Side chain changes in a nanobody against a bacterial toxin

The target is the cytotoxic translational repressor of a toxin-antitoxin stability system from the Terrabacteria group. The site spans its N-terminal strand, the helices that follow, and part of a loop and strand from later in the chain.

Target sequence: MPTFETHPRFERDVAKLTQEQYTQWKRALKVFIEAVNTRQFPPHLRVKRVRSVQGVWEMSWAEDGRATFEYGDERRQGETHVYWRRVGTHDIFRNP

Starting nanobody (VHH, 124 residues): EVQLVESGGGLVKPGGSLRLSCAASGFIFRTKSTAWFRQAPGKEREFVSAIDLLGDTYYADSVKGRFTISRDNAKNSLYLQMNSLRAEDTAVYYCAAQRYSSFVLTTEEEYDYWGQGTLVTVSS

In silico complex, binder last:
């Protein structure tokens, strides 16, 4: 199972999500968690690099829902560590 | 600075109910794994209940069906509803949170932030 950290900006982003968006985010995050240790993501998550920022990745949690993250040093041996950067609509790509 | 403050403890008869609250400052429960632990006199602190960062709930076998953990994101607060209380539930109850959220929830060493505790006494 992975470990997570959140950037302060991610926490502010989460606070702005509607109830429906938060539910959609959590559903996608469950799928992400199942896949992240092997990096075998289902295609519907559309996990890929953010071209403009080295080390930053994106995923989709809804039609207009996006999140960005980085991989970090492991906190627990053999478990992927993820830093969540942003969550929201496409607008997050102004500062991914 | 992270602070967790428990409240709601007190004296209650067997079969009664209490609701514990934990308010946080400098910390957002909504994105973190958080838990309640308890320590009875002369015993080690033990796991009671947790909510992981996804909002899924976990319970020690001894409290399943009687205790309910919940979170209010608007108030940034964690709760423990305790029903059908028994003498063996007498303990100081602690709110705890992980700095790095993981899915290892039942081990106290996994929690970095702790409240001061609130005493629950179940007595005839």
């Amino acid at each position: 199972m992975p470990t997570f950290e959140t950037h302060p900006r991610f926490e502010r982003d989460v606070a702005k999500l509607t109830q429906e968006q938060y539910t959609q985010w959590k559903r996608a995050l469950k799928v992400f968690i199942e896949a992240v240790n092997t990096r075998q993501f289902p295609p519907h998550l559309r996990v890929k690099r953010v071209r403009s920022v080295q080390g930053v990745w994106e995923m989709s949690w809804a039609e207009d829902g996006r999140a960005t993250f980085e991989y970090g040093d492991e906190r627990r041996q053999g478990e992927t560590h993820v830093y969540w950067r942003r969550v929201g609509t496409h607008d997050i790509f102004r500062n991914p | 600075e992270v602070q967790l403050v428990e409240s709601g403890g007190g004296l209650v008869k067997p079969g009664g109910s209490l609701r514990l609250s934990c308010a946080a400052s400098g910390f957002i429960f909504r994105t973190k794994s958080t838990a309640w632990f308890r320590q009875a006199p002369g015993k080690e602190r033990e796991f009671v209940s947790a909510i992981d960062l996804l909002g899924d709930t976990y319970y020690a076998d001894s409290v399943k069906g009687r205790f309910t953990i919940s979170r209010d994101n608007a108030k940034n607060s964690l709760y423990l509803q305790m029903n059908s209380l028994r003498a063996e539930d007498t303990a100081v109850y602690y709110c705890a949170a992980q700095r790095y959220s993981s899915f290892v929830l039942t081990t106290e060493e996994e929690y970095d932030y702790w409240g001061q505790g609130t005493l629950v006494t179940v007595s005839s």

All structures and binding effects described here were computed, and none was measured. Numbering runs sequentially along each chain and follows no antibody scheme. Each variant was made from the best design up to that point, which I call the template.

The first variant changed Ile28 to Thr in CDR1 and Gly55 to Asp in CDR2. Ile28 had only grazed target Glu11, and Gly55 had no consistent contact. Predicted affinity was higher, and this became the template. Thr28 rested against Glu11, while Asp55 hydrogen bonded to target Tyr22 and formed a salt bridge with target Lys26. Giving that lysine a carboxylate partner looks useful, though neither change was tested alone.

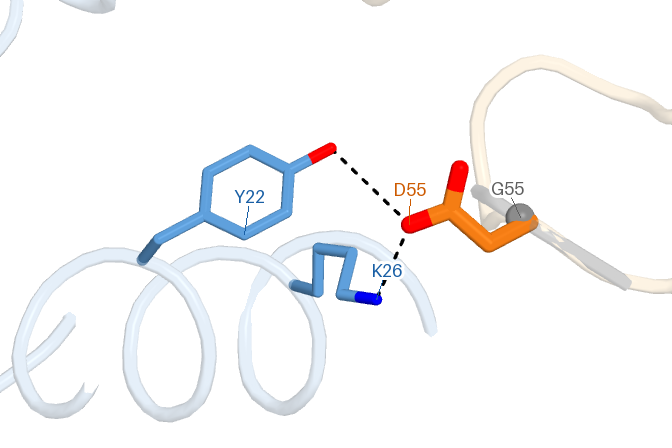
Gly55 to Asp beside target Tyr22 and Lys26, with the old residue in gray, the new in orange and the target's residues in blue. The close-ups each come from a single predicted structure, whose polar contacts are dashed; the text counts only contacts that most of the models share.

Next came Leu54 to Phe with Val104 to Asp. Leu54 had lain against target Leu29, Lys30 and Ile33, and Val104, in CDR3, against target Arg76. The pair lowered predicted affinity. The nanobody shifted, putting Phe54 on target Phe10, Lys26 and Leu29 and Asp104 on target Met1. New polar contacts appeared elsewhere, but binder Lys32 lost its hydrogen bond to target Thr6. The ring may have been too bulky for the original fit.

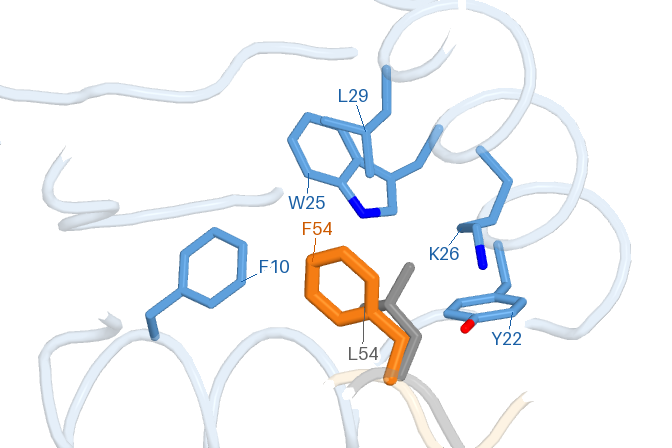
Leu54 to Phe among target Phe10, Tyr22, Trp25, Lys26 and Leu29, with the old binder laid onto the new pose.

Lys32 to Asn was paired with Glu110 to Met. Besides bonding to target Thr6, Lys32 had formed a salt bridge with target Glu11, as Glu110 had with target Arg76. Predicted affinity came out lower. Asn32 hardly reached Glu11, Met110 merely leaned on Arg76, and binder Asp55 let go of target Lys26. Neutral side chains apparently could not replace the charge pairing.

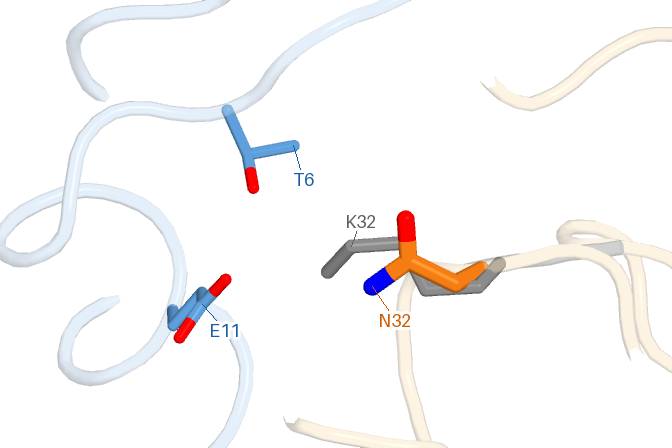
Lys32 to Asn, with target Thr6 and Glu11.

Phe29 to Val changed a CDR1 residue that had no lasting contact with the target. This gave higher predicted affinity and was carried forward. Val29 made no steady contact either, but its neighbor Thr28 gained hydrogen bonds to target Glu11 involving the backbones of both residues. The effect was probably indirect, with the smaller side chain letting the loop settle against the helix.

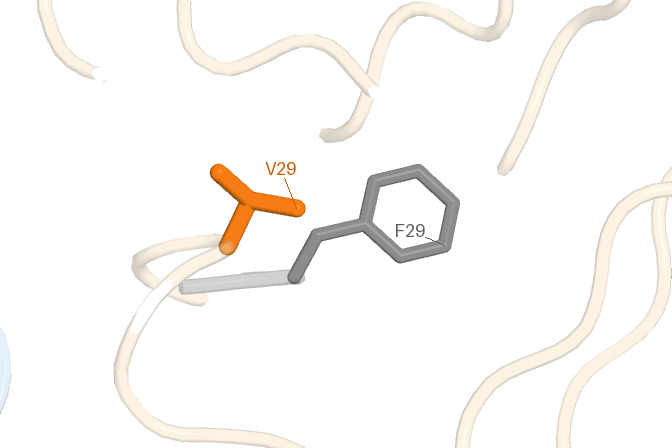
Phe29 to Val, with no target residue near enough to draw.

Thr31 to Ser trimmed a side chain that had touched target Phe10, Glu11 and Val14 and hydrogen bonded to Glu11. Predicted affinity was about the same, so the template kept Thr. Serine gave up the packing but held the hydrogen bond, and other binder residues gained contacts, including Thr28 with Val14. The hydroxyl may matter more here than the methyl.

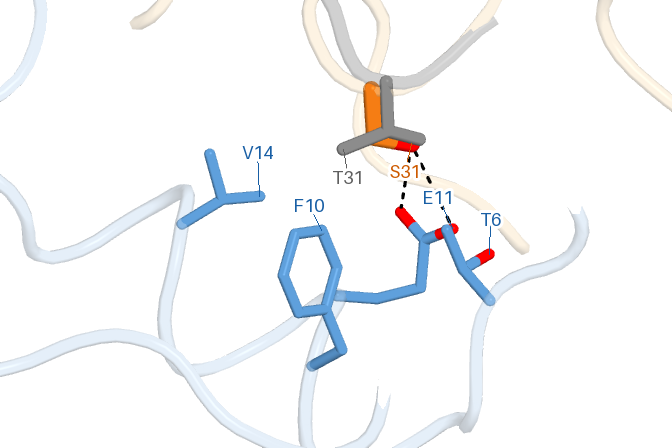
Thr31 to Ser, with target Thr6, Phe10, Glu11 and Val14.

In CDR3, Phe103 to Ile replaced a ring that had lain against target Met1 and Ile33. Predicted affinity was much lower. Ile103 reached only Met1, and over in CDR1, Lys32 lost its links to target Thr6 and Glu11. The cost may therefore have combined lost packing with a disturbance elsewhere in the interface.

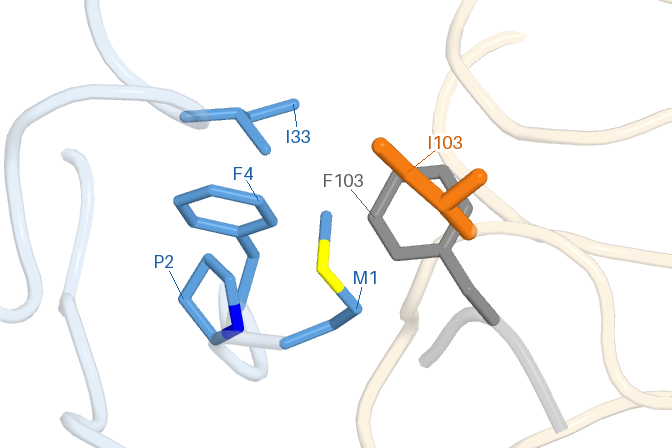
Phe103 to Ile, with target Met1, Pro2, Phe4 and Ile33.

Another variant combined Tyr100 to Asn with Ser101 to Arg. Tyr100 had contacted target Glu5, Arg75 and His81, while Ser101 had bonded backbone to backbone with target Phe4. The result was far lower predicted affinity. The complex could not be modelled reliably, leaving no new contacts to interpret. Removing a broad ring and crowding the target strand are both possible causes.

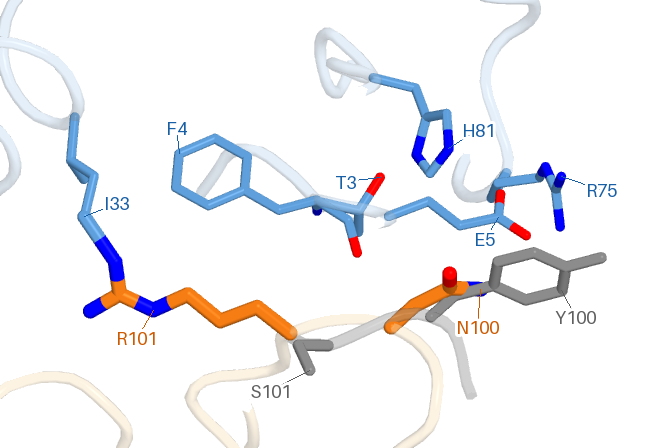
Tyr100 to Asn and Ser101 to Arg, with target Thr3, Phe4, Glu5, Ile33, Arg75 and His81.

Arg30 to Tyr and Ser101 to Tyr put rings where the template had touched target Tyr22 and the backbone of target Phe4, respectively. Together they lowered predicted affinity sharply. Tyr30 met target Val14, Tyr22 and Lys26, and Tyr101 kept the backbone bond while also resting on Phe4. Binder Thr31 lost touch with target Phe10, but the contacts do not explain so large a drop.

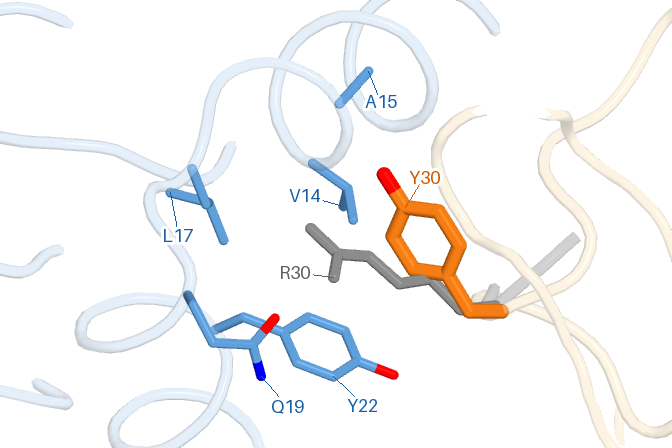
Arg30 to Tyr, with target Val14, Ala15, Leu17, Gln19 and Tyr22.

Leu54 to Val and Phe103 to Leu shrank two hydrophobic residues. Both had touched target Ile33, with Leu54 also covering target Leu29 and Lys30, and Phe103 target Met1. This variant had lower predicted affinity. The replacements kept those other partners, but neither reached Ile33. Binder Leu53 picked up that contact, seemingly without making up the loss.

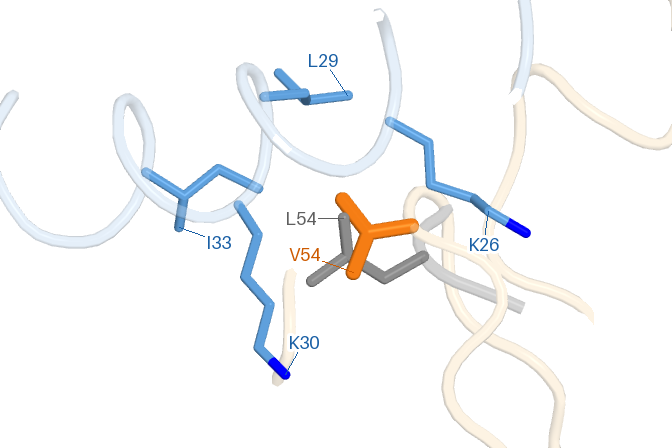
Leu54 to Val, with target Lys26, Leu29, Lys30 and Ile33.

Thr31 to Pro came with Phe103 to Met, altering the residue on target Phe10, Glu11 and Val14 and the one on target Met1 and Ile33. Predicted affinity ended up much lower, and no dependable binding arrangement emerged. Proline has no hydroxyl and restricts the backbone, so it may have distorted CDR1, but its effect cannot be separated from the methionine's.

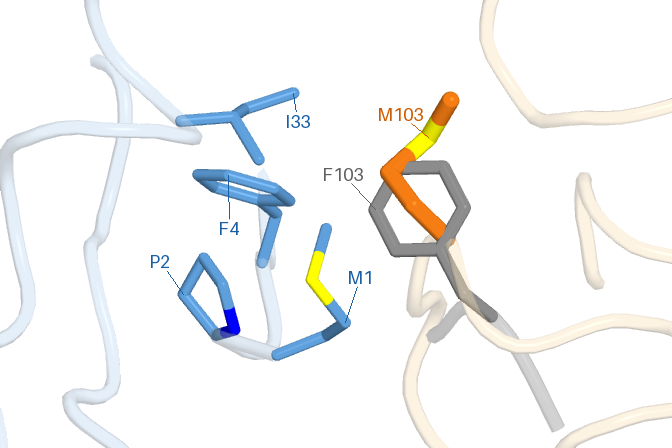
Phe103 to Met, with target Met1, Pro2, Phe4 and Ile33.

Phe103 to Asp put a small acid in place of the ring on target Met1 and Ile33. Predicted affinity was essentially unchanged, and Phe stayed. Asp103 still touched Met1 and formed a salt bridge with target Arg76, despite lying near the like charge of target Glu79. That bridge plausibly paid for the lost Ile33 contact, a trade isoleucine could not make.

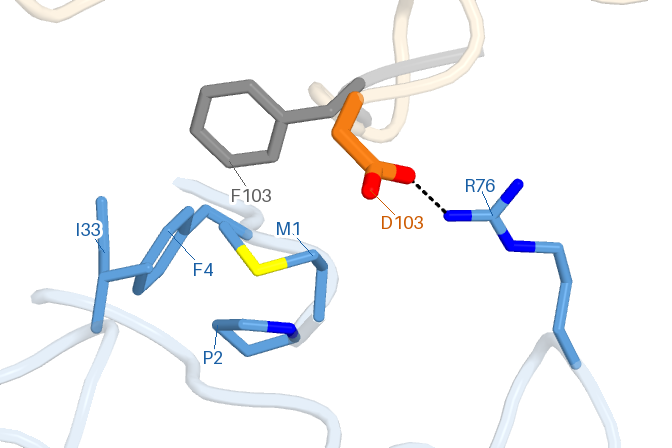
Phe103 to Asp, with target Met1, Pro2, Phe4, Ile33 and Arg76.

Arg99 to Tyr was tried with Tyr100 to Leu. Arg99 had just brushed target Phe4, while Tyr100 had sat on target Glu5, Arg75 and His81. There was little difference in predicted affinity, and the template stood. Leu100 touched target Thr3, Arg75 and His81, and Tyr99 took over Glu5, adding a hydrogen bond. The two seem to have shared the old tyrosine's job.

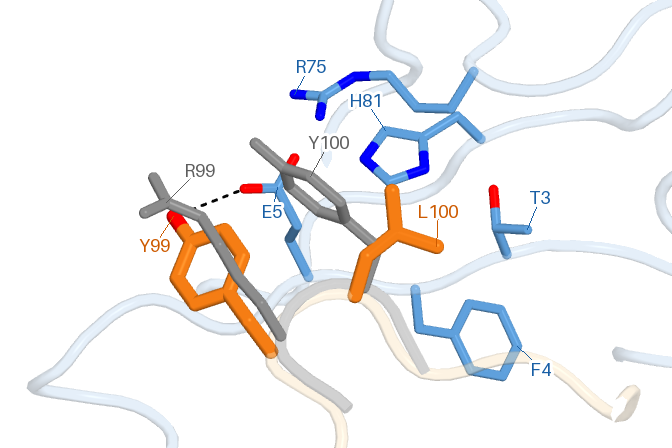
Tyr100 to Leu and Arg99 to Tyr, with target Thr3, Phe4, Glu5, Arg75 and His81.

Thr31 to Leu and Arg99 to Met replaced the hydroxyl bonded to target Glu11 and the arginine at the fringe of target Phe4. Lower predicted affinity followed. Leu31 preserved the packing without the hydrogen bond, Met99 found no regular partner, and binder Lys32 lost its bonds to target Thr6 and Glu11. Taken with the serine result, this suggests that position 31 suits a small hydrogen bond donor.

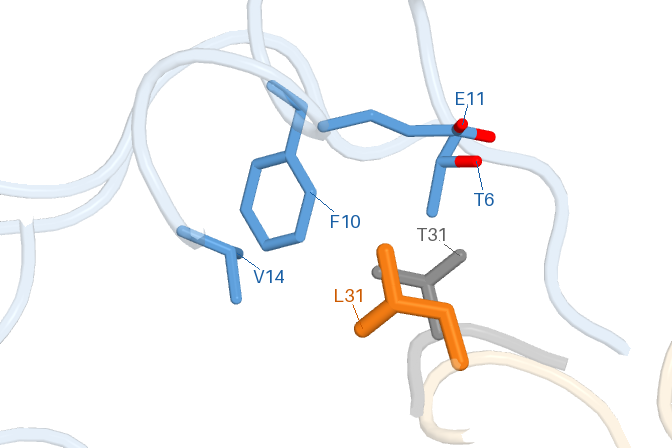
Thr31 to Leu, with target Thr6, Phe10, Glu11 and Val14.

Phe27 to Leu was combined with Asp55 to Tyr. Phe27 had made only glancing contact with target Glu11, whereas Asp55 had engaged target Tyr22 and Lys26. Predicted affinity was far lower, and the nanobody's placement became uncertain. Tyrosine cannot supply the salt bridge to Lys26, though the CDR1 change may also have contributed.

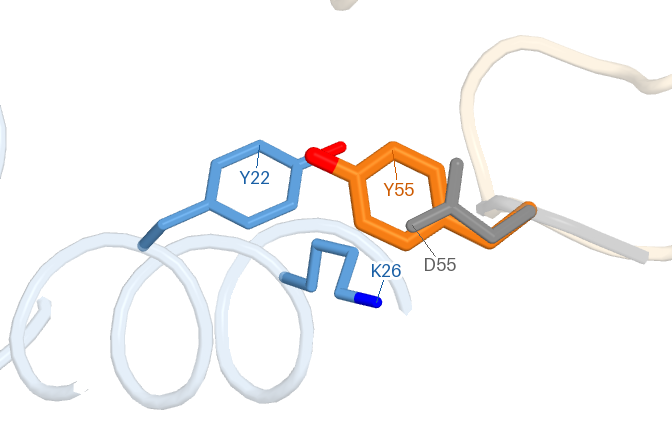
Asp55 to Tyr near target Tyr22 and Lys26, with the variant laid onto the earlier design's pose.

Arg30 to His and Ser101 to Met revisited the residues on target Tyr22 and Phe4. They left predicted affinity lower. His30 still met Tyr22, and Met101 retained the backbone bond and added packing against Phe4, while binder Tyr100 slipped off target His81. Extra bulk at 101 may have nudged its neighbor out of place.

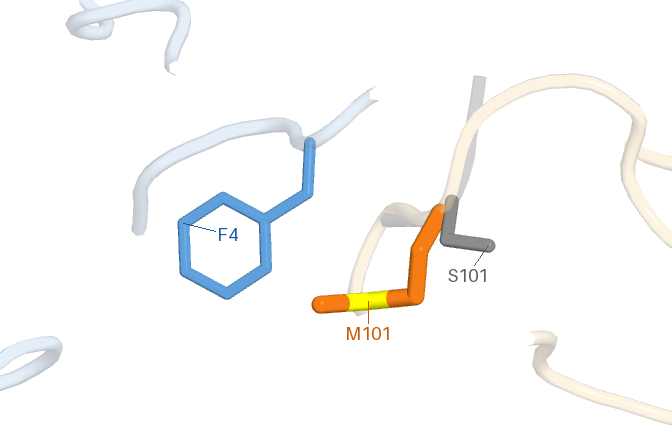
Ser101 to Met, with target Phe4.

Phe27 to Leu returned alongside Ser102 to Gln. Both old residues had been marginal contacts, Phe27 with target Glu11 and Ser102 with target Pro2, Thr3 and Arg76. Here predicted affinity was much lower. Gln102 hydrogen bonded to Arg76, but binder Thr28 traded its backbone-mediated bonds to Glu11 for a side chain one. Phe27 might support the shape of CDR1, although it was never changed alone.

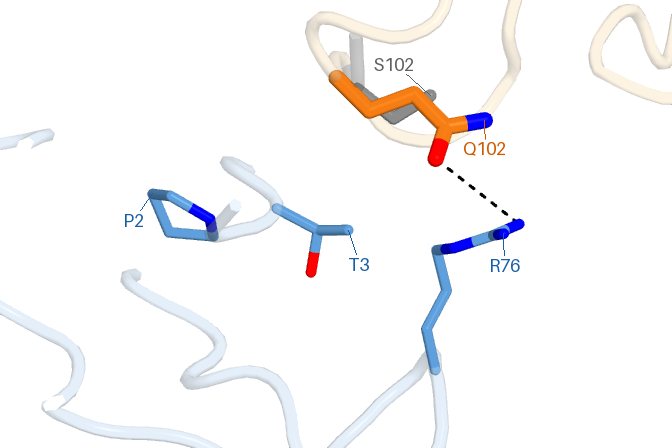
Ser102 to Gln, with target Pro2, Thr3 and Arg76.

Leu53 to Ile came with Ser102 to Asn. Leu53 had rested on target Phe4, and Ser102 had skimmed target Pro2, Thr3 and Arg76. Predicted affinity moved higher, and both changes entered the template. Ile53 reached target Leu29 as well as Phe4, binder Asp55 gained packing on target Tyr22, and Asn102 remained peripheral. A better hydrophobic fit at 53 is plausible, but the asparagine may have played a part.

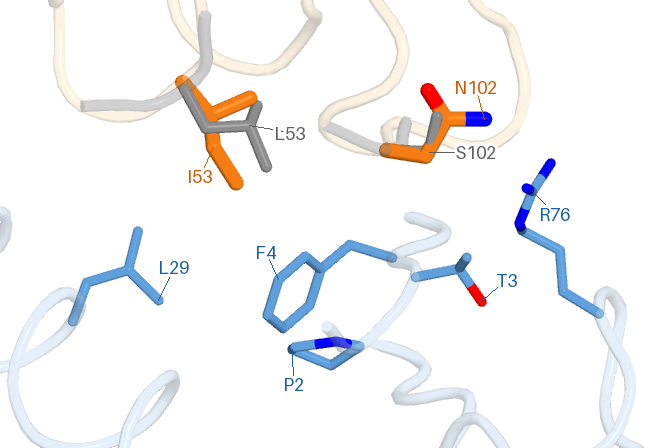
Leu53 to Ile and Ser102 to Asn, with target Pro2, Thr3, Phe4, Leu29 and Arg76.

Arg30 to His was then paired with Glu110 to Arg, changing the residue on target Tyr22 and the salt bridge partner of target Arg76. The outcome was much lower predicted affinity. His30 stayed on Tyr22, and Arg110 paired with target Glu79 but sat close to the positive Arg76. Binder Thr28 and Lys32 also lost some contacts. Repulsion in place of attraction at Arg76 probably contributed.

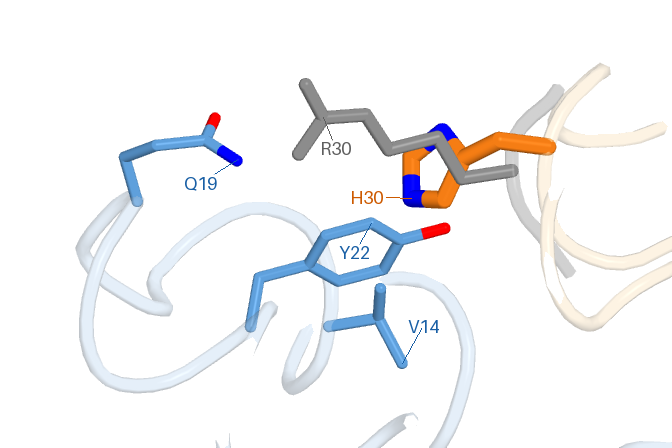
Arg30 to His, with target Val14, Gln19 and Tyr22.

The best design overall carried Ile28 to Thr, Phe29 to Val, Leu53 to Ile, Gly55 to Asp and Ser102 to Asn. Its predicted affinity was much higher than that of the starting nanobody, and its interface was modelled with confidence.

Final sequence: EVQLVESGGGLVKPGGSLRLSCAASGFTVRTKSTAWFRQAPGKEREFVSAIDILDDTYYADSVKGRFTISRDNAKNSLYLQMNSLRAEDTAVYYCAAQRYSNFVLTTEEEYDYWGQGTLVTVSS

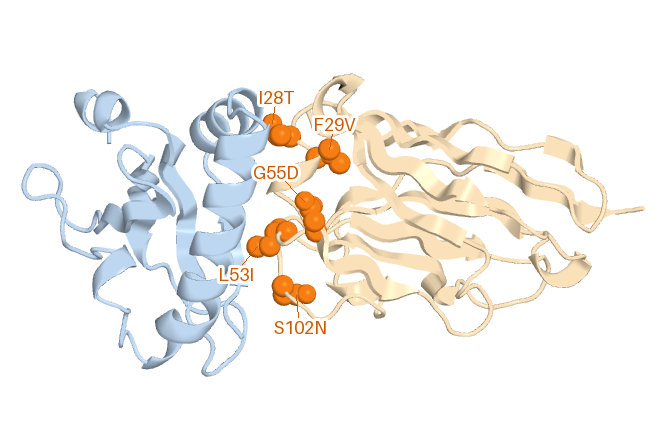
The whole final complex, with the target in pale blue, the binder in pale orange and the side chains that differ from the start as orange spheres.

Against this target, the predictions favor a polar CDR1 gathered around target Glu11: Thr at 28, a small hydroxyl side chain at 31, and Lys at 32, which also reaches target Thr6. Behind these they prefer Val to Phe at 29. In CDR2 they favor aliphatic Ile53 and Leu54 over target Phe4, Leu29 and Ile33, with an acid at 55 facing target Tyr22 and Lys26.

In CDR3 the predictions favor a small residue at 101, bonding through its backbone to target Phe4, and an acid at 110 for target Arg76. Position 100 covers target Arg75 and His81, either as Tyr or as Leu beside Tyr99. Position 103 accepts Phe for packing or Asp for a salt bridge, but Ile should be avoided. With less certainty, since these changes came in pairs, the predictions also discourage bulk at 101, resizing Leu54, replacing Phe27 or Arg30, and giving up the matched charges at 32, 55 and 110.